# Side-chain changes in a minibinder against a Xanthomonadales DUF192 protein

The target was the DUF192 domain-containing protein from Xanthomonadales.

Target sequence: MRPGSIRREGAPPIPRAWAADRWWSRLRGLLARPPLAADGSEALLIRPCASVHTVGMAYPLDLVFLDREGRVLEWREQVAPWRAAACRGAAATVELHGGALARLRPCAGERWRWEPAAVAGKGGTA

Starting binder sequence: EEFPLGLSDEEEDRLAERESREFYRENPRAARRHARAARRRRAAGASPAEDFDRLMMDFEMDRRYYMALARGGPAGARNFLRIMRRIFHPA

Predicted complex (target, then binder):
């Protein structure tokens, strides 16, 4: 998956994020991966995505639904394993560890922008 | 054991293929169905790359189906399939 960050308009960023855009990667989501930090510093961006499931998860997830322009439409906290959640009109979903949104405190309409990480060794930094 | 988030696509493919082999070794009925589907796609002219993506997608679905069945029996498996239908066919 692509590493990067999520910039939040008027708020501190999510400094460590990953983007899942491959067909089977979107279905896998966080399954069989190390848990994300629950402090709001890590997230998984899934796009395109308007519906997510927590089948097979061992911990709850916090979810943020974004429109095509990256605006927060809705969010859900503490979605238990073995559930599903959806947001009509969403073009992307951000998955976080349960508890992360209590730290991040999103507002409706706030803009979240994916920023890919720079490729190491390209651009001259050691 | 783990599937780290920061892996390249090639590294992810290798790990997913290993997971798939282990899963189908333990689940022979699913393995036979999986192999038949792969043969049909190749007979229909699927390239190796197209076949790999489909194989991994089928594996992700099969693994979750079996997890749902183990946890909630036939009702759990039906619920998983209902969820997947909504995700892939939102109408």
């Amino acid at each position: 998956m692509r590493p990067g960050s999520i910039r939040r308009e008027g708020a501190p960023p999510i400094p460590r994020a990953w983007a899942a855009d491959r067909w089977w990667s979107r279905l896998r989501g966080l399954l069989a991966r190390p848990p994300l930090a629950a402090d709001g510093s890590e997230a998984l961006l899934i796009r395109p995505c308007a519906s997510v499931h927590t089948v097979g998860m061992a911990y709850p997830l916090d979810l943020v639904f974004l429109d095509r322009e990256g605006r927060v439409l809705e969010w859900r906290e503490q979605v238990a394993p073995w559930r599903a959640a959806a947001c009509r009109g969403a073009a992307a979903t951000v998955e976080l560890h349960g508890g992360a949104l209590a730290r991040l405190r999103p507002c409706a309409g706030e803009r979240w922008r994916w920023e890919p990480a720079a490729v190491a060794g390209k651009g001259g930094t050691a | 054991e783990e599937f780290p988030l920061g892996l390249s696509d090639e590294e992810e493919d290798r790990l997913a293929e290993r997971e798939s082999r282990e899963f189908y070794r333990e689940n022979p009925r699913a393995a036979r169905r999986h192999a038949r589907a792969a043969r049909r796609r190749r007979a229909a002219g699927a390239s190796p790359a197209e076949d790999f993506d489909r194989l991994m997608m089928d594996f992700e679905m099969d693994r979750r189906y079996y997890m749902a069945l183990a946890r909630g029996g036939p009702a759990g498996a039906r619920n998983f399939l209902r969820i997947m239908r909504r995700i892939f066919h939102p109408a």

Nothing was measured: all structures and effects on binding were computed predictions.

## Design 1: positions 19 and 64

Leucine in place of the starting binder's Glu19, with lysine in place of Arg64, was predicted to be very harmful. Glu19 had formed a salt bridge with the target's Arg28, while Arg64 had hydrogen-bonded to the target backbone at Leu27 and Arg28. The variant could not be placed reliably, leaving its contacts unknown. The starting binder remained the working design.

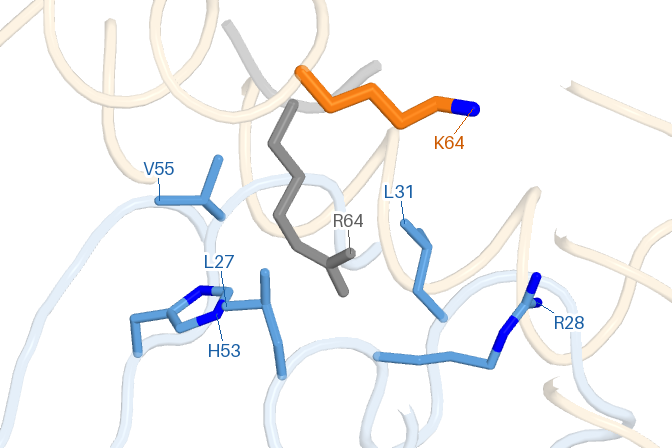
Lysine (orange) in place of Arg64 (gray), overlaid on the earlier pose, with target Leu27, Arg28, Leu31, His53 and Val55 (blue). Each close-up shows one of several predicted models, with close polar atoms joined by dashes; the text goes by what most predictions agree on, which may be fewer bonds.

## Design 2: positions 12 and 80

With methionine in place of Glu12 and valine in place of Phe80, predicted affinity decreased sharply. Glu12 had paired with the target's Arg22 and Arg33, and Phe80 had rested against target Val55. No dependable complex emerged, but methionine cannot form salt bridges and valine has less reach than phenylalanine, so either change may have contributed.

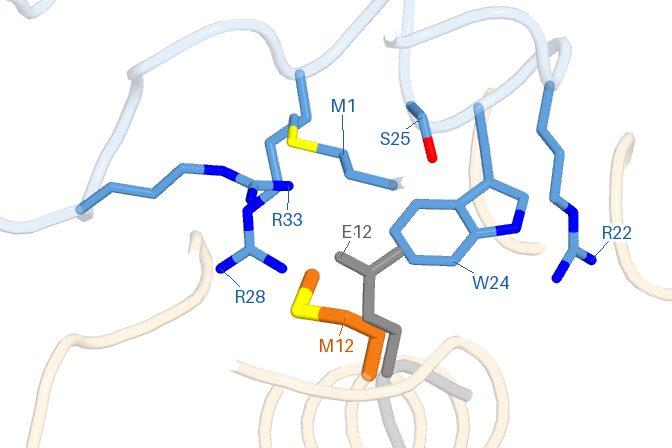
Methionine in place of Glu12, near target Met1, Arg22 and Arg33.

## Design 3: positions 64 and 79

Methionine in place of Arg64 and tryptophan in place of Asn79 were expected to enhance affinity greatly. Met64 gave up arginine's hydrogen bonds to the target backbone but nestled among the target's Leu27, Leu31, His53 and Val55. Asn79 had made no lasting contact, whereas Trp79 reached target Val55, Trp82 and Arg83.

Better burial of this largely nonpolar surface probably explained the gain, though neither change was tried alone. Both entered the working design.

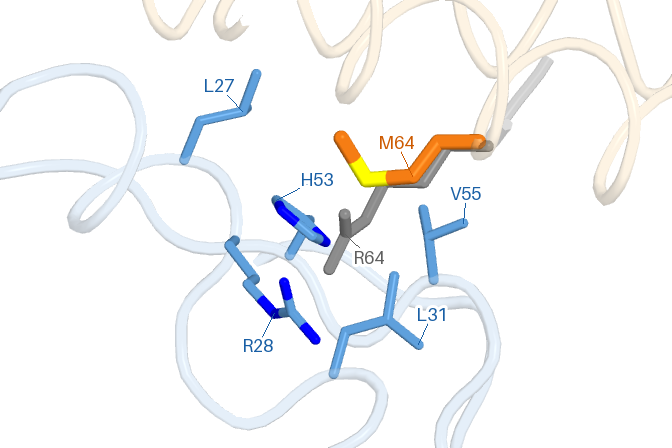
Methionine in place of Arg64, among target Leu27, Leu31, His53 and Val55.

## Design 4: positions 2 and 3

Leucine in place of Glu2 and isoleucine in place of Phe3, in the binder's opening loop, were predicted to be beneficial. Glu2 had touched only the target's Pro34, while Leu2 also covered its Ala32 and Arg33. Ile3 lost phenylalanine's packing against target Trp24 and Arg33, but still met Arg28 and made backbone hydrogen bonds to Ala32 and Arg33. The loop may have fitted more snugly as a result. Both changes were carried forward.

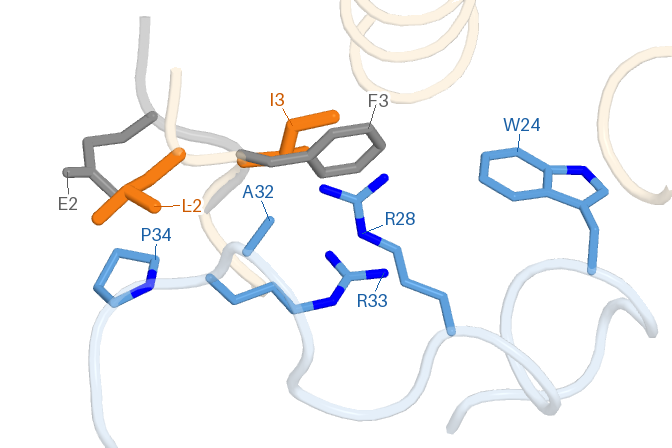
Leucine in place of Glu2 and isoleucine in place of Phe3, beside target Arg28, Ala32, Arg33 and Pro34.

## Design 5: positions 54 and 80

Leucines in place of both Arg54 and Phe80 were predicted to be neutral. Position 54 lost its contact with the target's Trp23, while Leu80 still lay against target Val55. This suggested that the Arg54 contact was dispensable and that position 80 did not need a ring. The working design stayed unchanged.

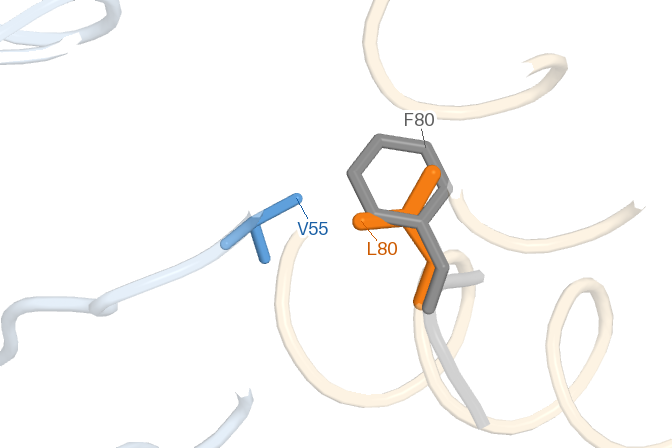
Leucine in place of Phe80, next to target Val55.

## Design 6: positions 2 and 12

Arginine in place of Leu2, with tryptophan in place of Glu12, was expected to hurt badly. Arg2 only grazed the target's Pro34, and neighbouring binder residue Ile3 lost its backbone hydrogen bonds. Trp12 lay against target Met1 and Arg33 but could not replace glutamate's salt bridges. A new bridge from binder Asp53 to target Arg22 apparently did not compensate, and the pair was dropped.

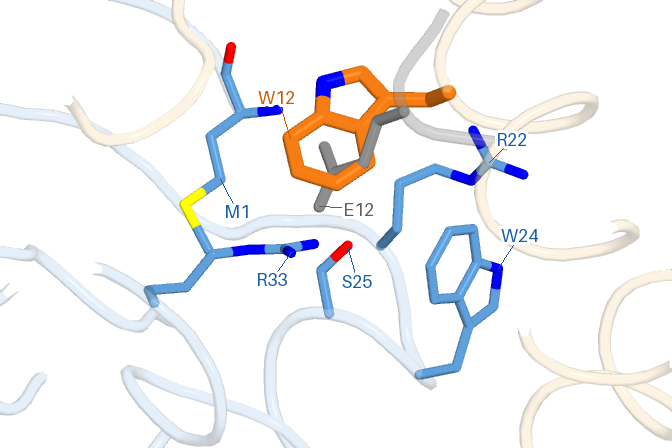
Tryptophan in place of Glu12, with target Met1, Arg22, Trp24 and Arg33.

## Design 7: positions 19 and 80

With aspartate in place of Glu19 and valine in place of Phe80, predicted affinity decreased. Asp19 kept the salt bridge to the target's Arg28, and Val80 still touched target Val55. Both side chains were shorter, but the contacts did not explain the loss. Neither change was kept.

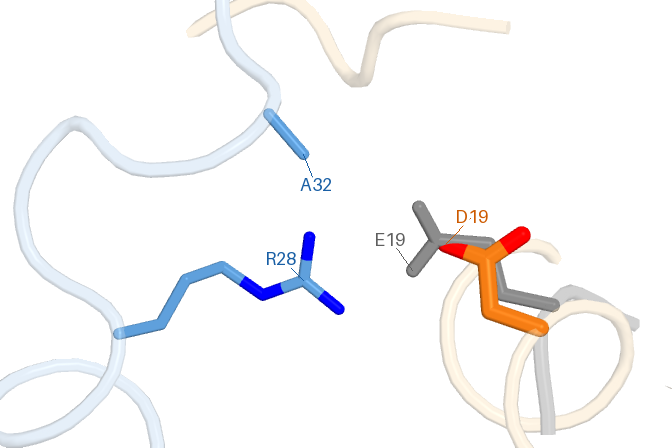
Aspartate in place of Glu19, near target Arg28 and Ala32.

## Design 8: positions 3 and 19

Aspartate in place of Ile3 and glutamine in place of Glu19 were predicted to be strongly deleterious, and were discarded. Asp3 traded isoleucine's contacts for a salt bridge with the target's Arg33, while binder Glu12 lost its own bridge to that arginine. Uncharged Gln19 hardly reached target Arg28. The new acid may simply have competed for a partner that was already engaged.

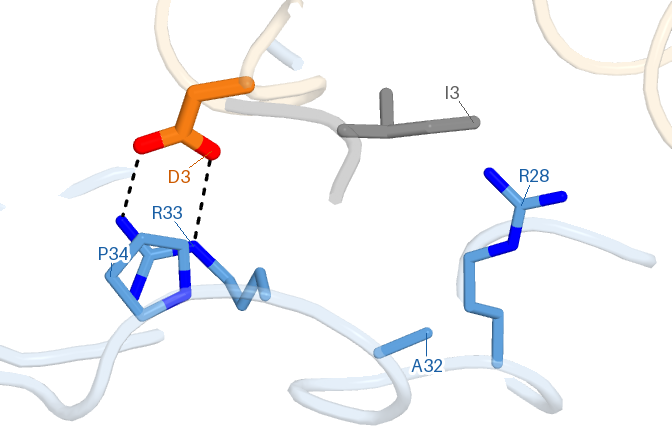
Aspartate in place of Ile3, with target Arg28, Ala32 and Arg33.

## Design 9: positions 56, 87 and 88

Glutamine in place of Met56, leucine in place of Ile87 and tyrosine in place of Phe88 were together predicted to be harmless. Gln56 stayed against the target's Trp24. Leu87 kept target His53 and exchanged Ser51 for Ala84, and Tyr88 settled on target Leu27, which phenylalanine had only brushed. Binder Trp79 lost touch with target Arg83. Small gains and losses may have cancelled, and the changes were not adopted.

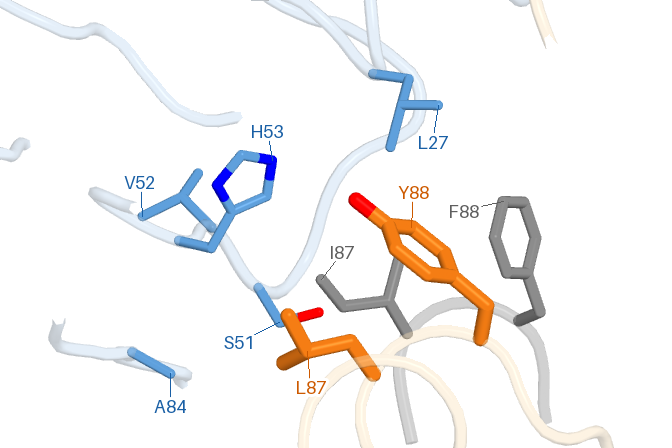
Leucine in place of Ile87 and tyrosine in place of Phe88, by target Leu27, Ser51, His53 and Ala84.

## Design 10: positions 12, 63 and 80

Lysine in place of Glu12, tyrosine in place of Arg63 and valine in place of Phe80 were expected to reduce affinity severely. No trustworthy placement was found. Tyrosine removed a positive charge that had sat near the target's Arg28, but lysine introduced one where glutamate had paired with target Arg22 and Arg33. Repulsion there was a plausible cause, though not an isolated one. The working design stood.

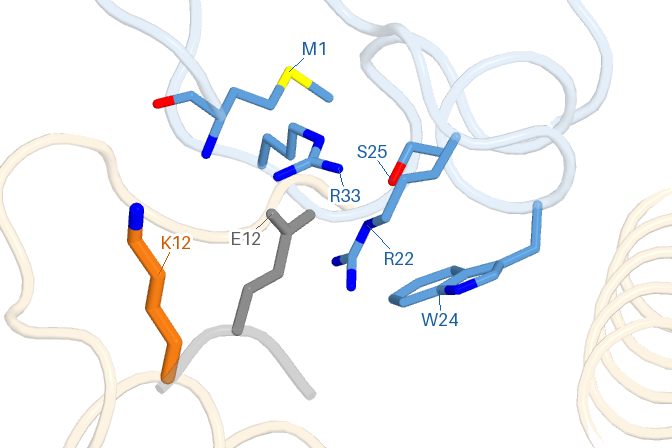
Lysine in place of Glu12, overlaid on the earlier pose, near target Met1, Arg22 and Arg33.

## Design 11: positions 54 and 64

Methionine in place of Arg54, with valine in place of Met64, was predicted to be harmful and was set aside. Val64 retained the target's His53 and Val55 but no longer reached Leu27 or Leu31, and binder Phe80 came away from Val55. Met54 lost target Trp23. Since that same loss had been tolerated in design 5, the shorter side chain at 64 was the likelier cause.

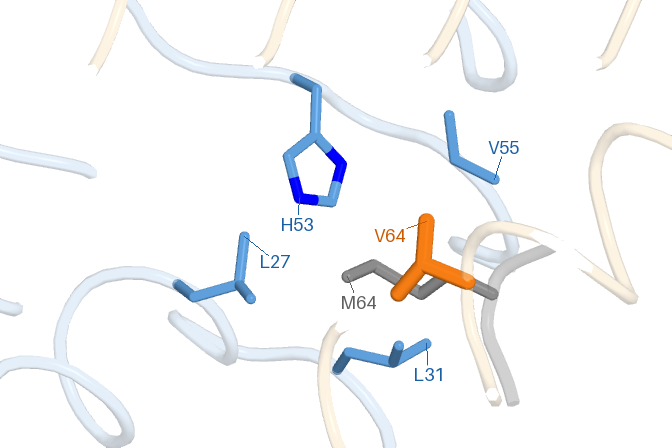
Valine in place of Met64, with target Leu27, Leu31, His53 and Val55.

## Design 12: positions 2, 63 and 67

With phenylalanine in place of Leu2, lysine in place of Arg63 and glutamate in place of Met67, predicted affinity decreased steeply. Phe2 kept leucine's partners, although binder Ile3 lost some of its own, and Lys63 still held a positive charge near the target's Arg28. Glu67 only skimmed target Leu31, Gly56 and Trp82, which methionine had covered. A carboxylate probably suited that nonpolar patch poorly. None of the changes was retained.

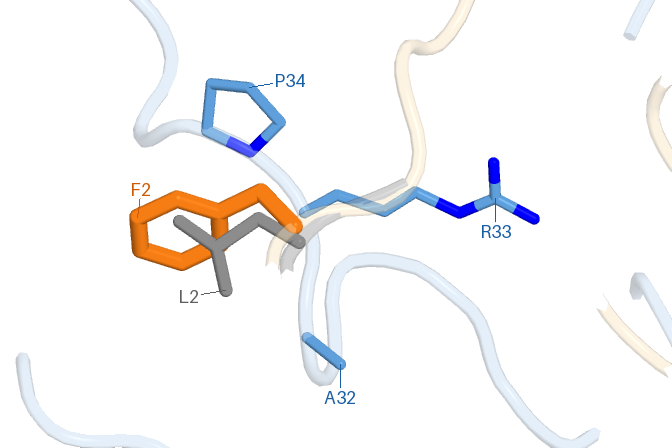
Phenylalanine in place of Leu2, beside target Ala32, Arg33 and Pro34.

## Design 13: positions 7, 19 and 63

Proline in place of Leu7, glutamine in place of Glu19 and lysine in place of Arg63 were predicted to be highly deleterious. Proline, which restricts the backbone and lacks an amide hydrogen, lost the backbone hydrogen bond with the target's Met1. Binder Gln19 and Ile3 both let go of target Arg28. Lys63 also left that arginine, but any relief from repulsion was apparently outweighed. The variant was dropped.

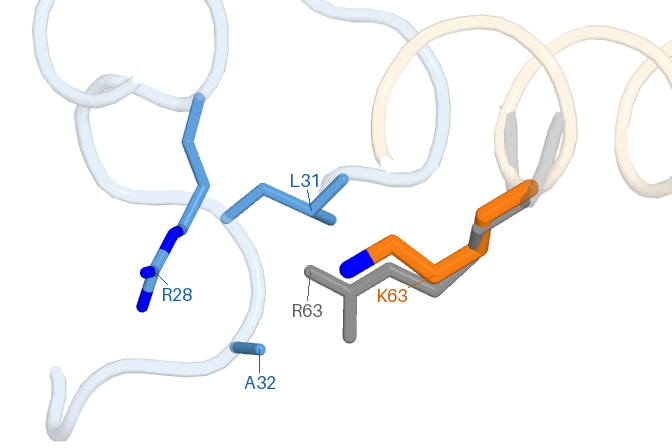
Lysine in place of Arg63, near target Arg28, Leu31 and Ala32.

## Design 14: positions 56 and 67

Lysine in place of Met56 and glutamine in place of Met67 were expected to hurt greatly, and were not kept. Lys56 still leaned on the target's Trp24 but brought a positive charge close to its Arg22. Gln67 held on to target Trp82 while losing Leu31 and Gly56. Repulsion and thinner packing could both have played a part.

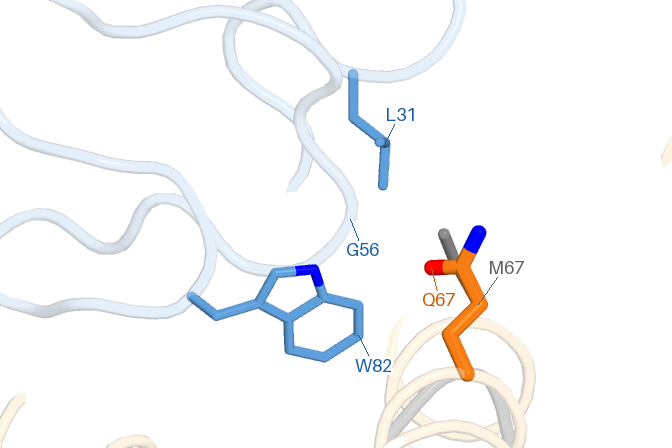
Glutamine in place of Met67, with target Leu31, Gly56 and Trp82.

## Design 15: positions 1 and 2

Aspartate in place of Glu1 and lysine in place of Leu2 left predicted affinity about the same. Position 1 scarcely engaged the target in either form. Lys2 preserved the contacts with target Ala32, Arg33 and Pro34, presumably through the hydrocarbon part of its side chain. The working design kept Glu1 and Leu2.

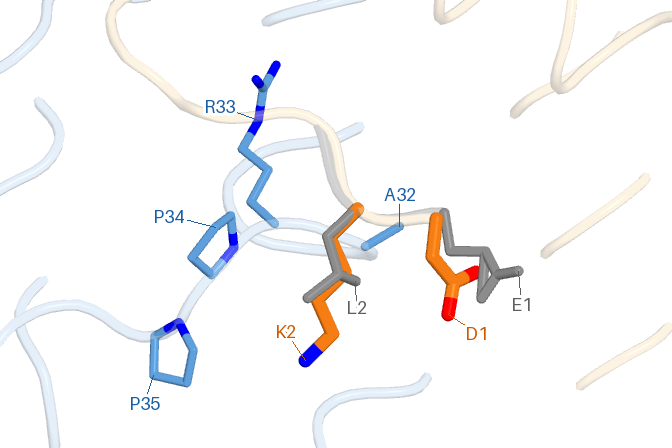
Aspartate in place of Glu1 and lysine in place of Leu2, by target Ala32, Arg33 and Pro34.

## Design 16: positions 67 and 71

Leucines in place of Met67 and Arg71 were expected to reduce affinity. Both positions still touched the target's Trp82, but Leu67 missed its Leu31 and Gly56. Being nonpolar may not have been enough at 67, where methionine offers a longer, more flexible chain, although the change at 71 could also have mattered. Neither was adopted.

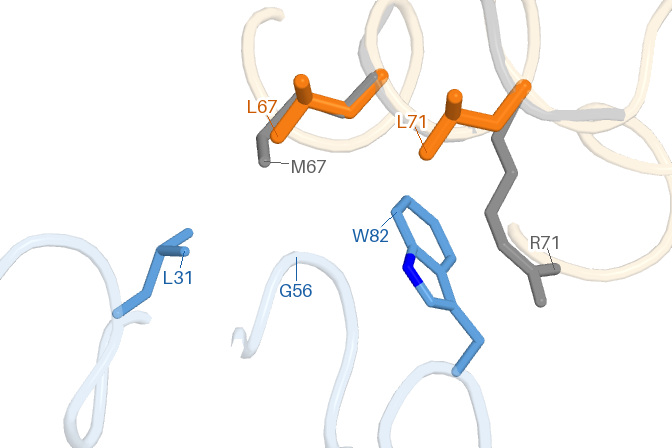
Leucines in place of Met67 and Arg71, near target Leu31, Gly56 and Trp82.

## Design 17: positions 7 and 19

Tyrosine in place of Leu7, with glutamine in place of Glu19, was predicted to be deleterious. Tyr7 preserved the backbone hydrogen bond with the target's Met1. Gln19 offered target Arg28 a hydrogen bond instead of a salt bridge, and binder Ile3 slipped off that arginine. A neutral amide was probably a weaker partner than the acid. The working design was unaltered.

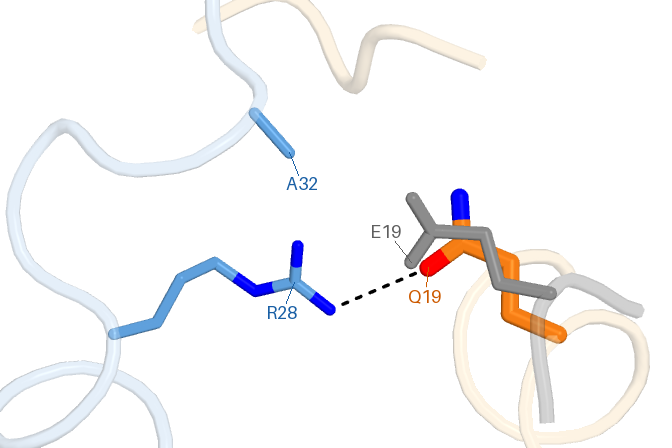
Glutamine in place of Glu19, beside target Arg28 and Ala32.

## Design 18: positions 56, 57 and 88

Glutamine in place of Met56, serine in place of Met57 and tyrosine in place of Phe88 were predicted to be helpful, and all were kept. Gln56 remained on the target's Trp24. Ser57 gave up target Leu27 but hydrogen-bonded to Trp23, while Tyr88 lay against target Trp23, Leu27 and His53. Binder Asp53 gained hydrogen bonds to the target backbone at Trp23 and Trp24, though Glu12 lost its bridge to target Arg22.

Gln56 and Tyr88 had also appeared in the neutral design 9. The small serine may have allowed a closer fit, but that design also differed at position 87, so serine's share remained uncertain.

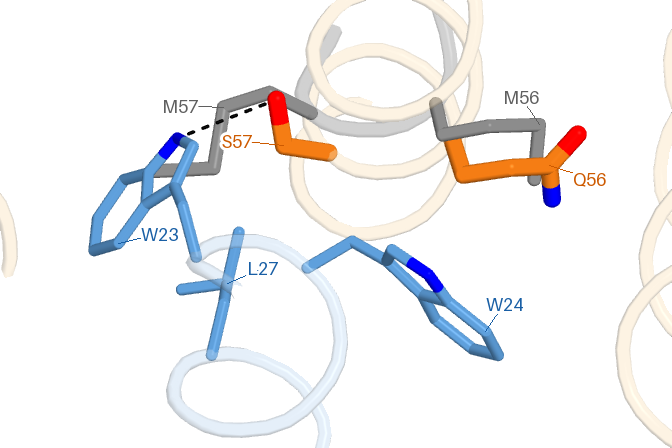
Glutamine in place of Met56 and serine in place of Met57, with target Trp23, Trp24 and Leu27.

## The final design and what the target favored

Design 18 was the best overall, with predicted affinity far above the start. It combined Met64 and Trp79 from design 3, Leu2 and Ile3 from design 4, and its own Gln56, Ser57 and Tyr88.

Final binder sequence: ELIPLGLSDEEEDRLAERESREFYRENPRAARRHARAARRRRAAGASPAEDFDRLQSDFEMDRMYYMALARGGPAGARWFLRIMRRIYHPA

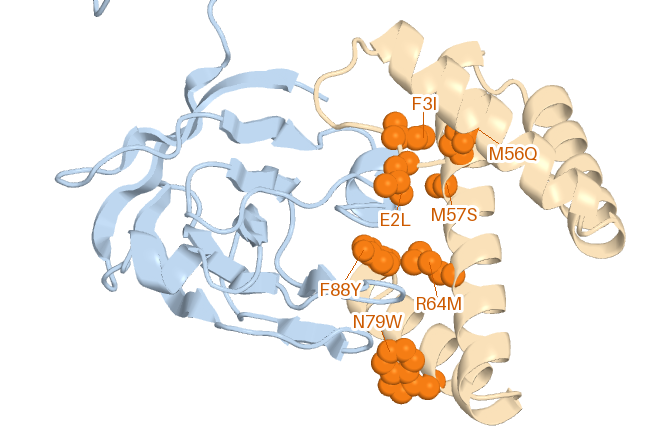
The final complex, with the target pale blue, the binder pale orange and side chains that differ from the start as orange spheres.

Changes always came in groups, so preferences at single positions were inferences. The predictions favored glutamates at binder positions 12 and 19, facing the target's Arg33 and Arg28; every design that replaced either fared worse. They also favored long, flexible methionines at 64 and 67 and tryptophan at 79, over the target patch formed by Leu27, Leu31, His53, Val55, Gly56 and Trp82.

In the binder's opening loop, the preference was for isoleucine at 3, with its backbone bonded to target Ala32 and Arg33, and for leucine or lysine at 2. Around the target's Trp23 and Trp24, the favored combination was glutamine at 56, a small hydrogen-bonding serine at 57 and tyrosine at 88.

The predictions argued against removing the acids that faced the target's arginines, adding positive charge at 12 or 56, placing aspartate at 3 or proline at 7, and using shorter or polar side chains at 64 and 67. At 80, leucine appeared tolerable, whereas valine occurred only in designs with lower predicted affinity.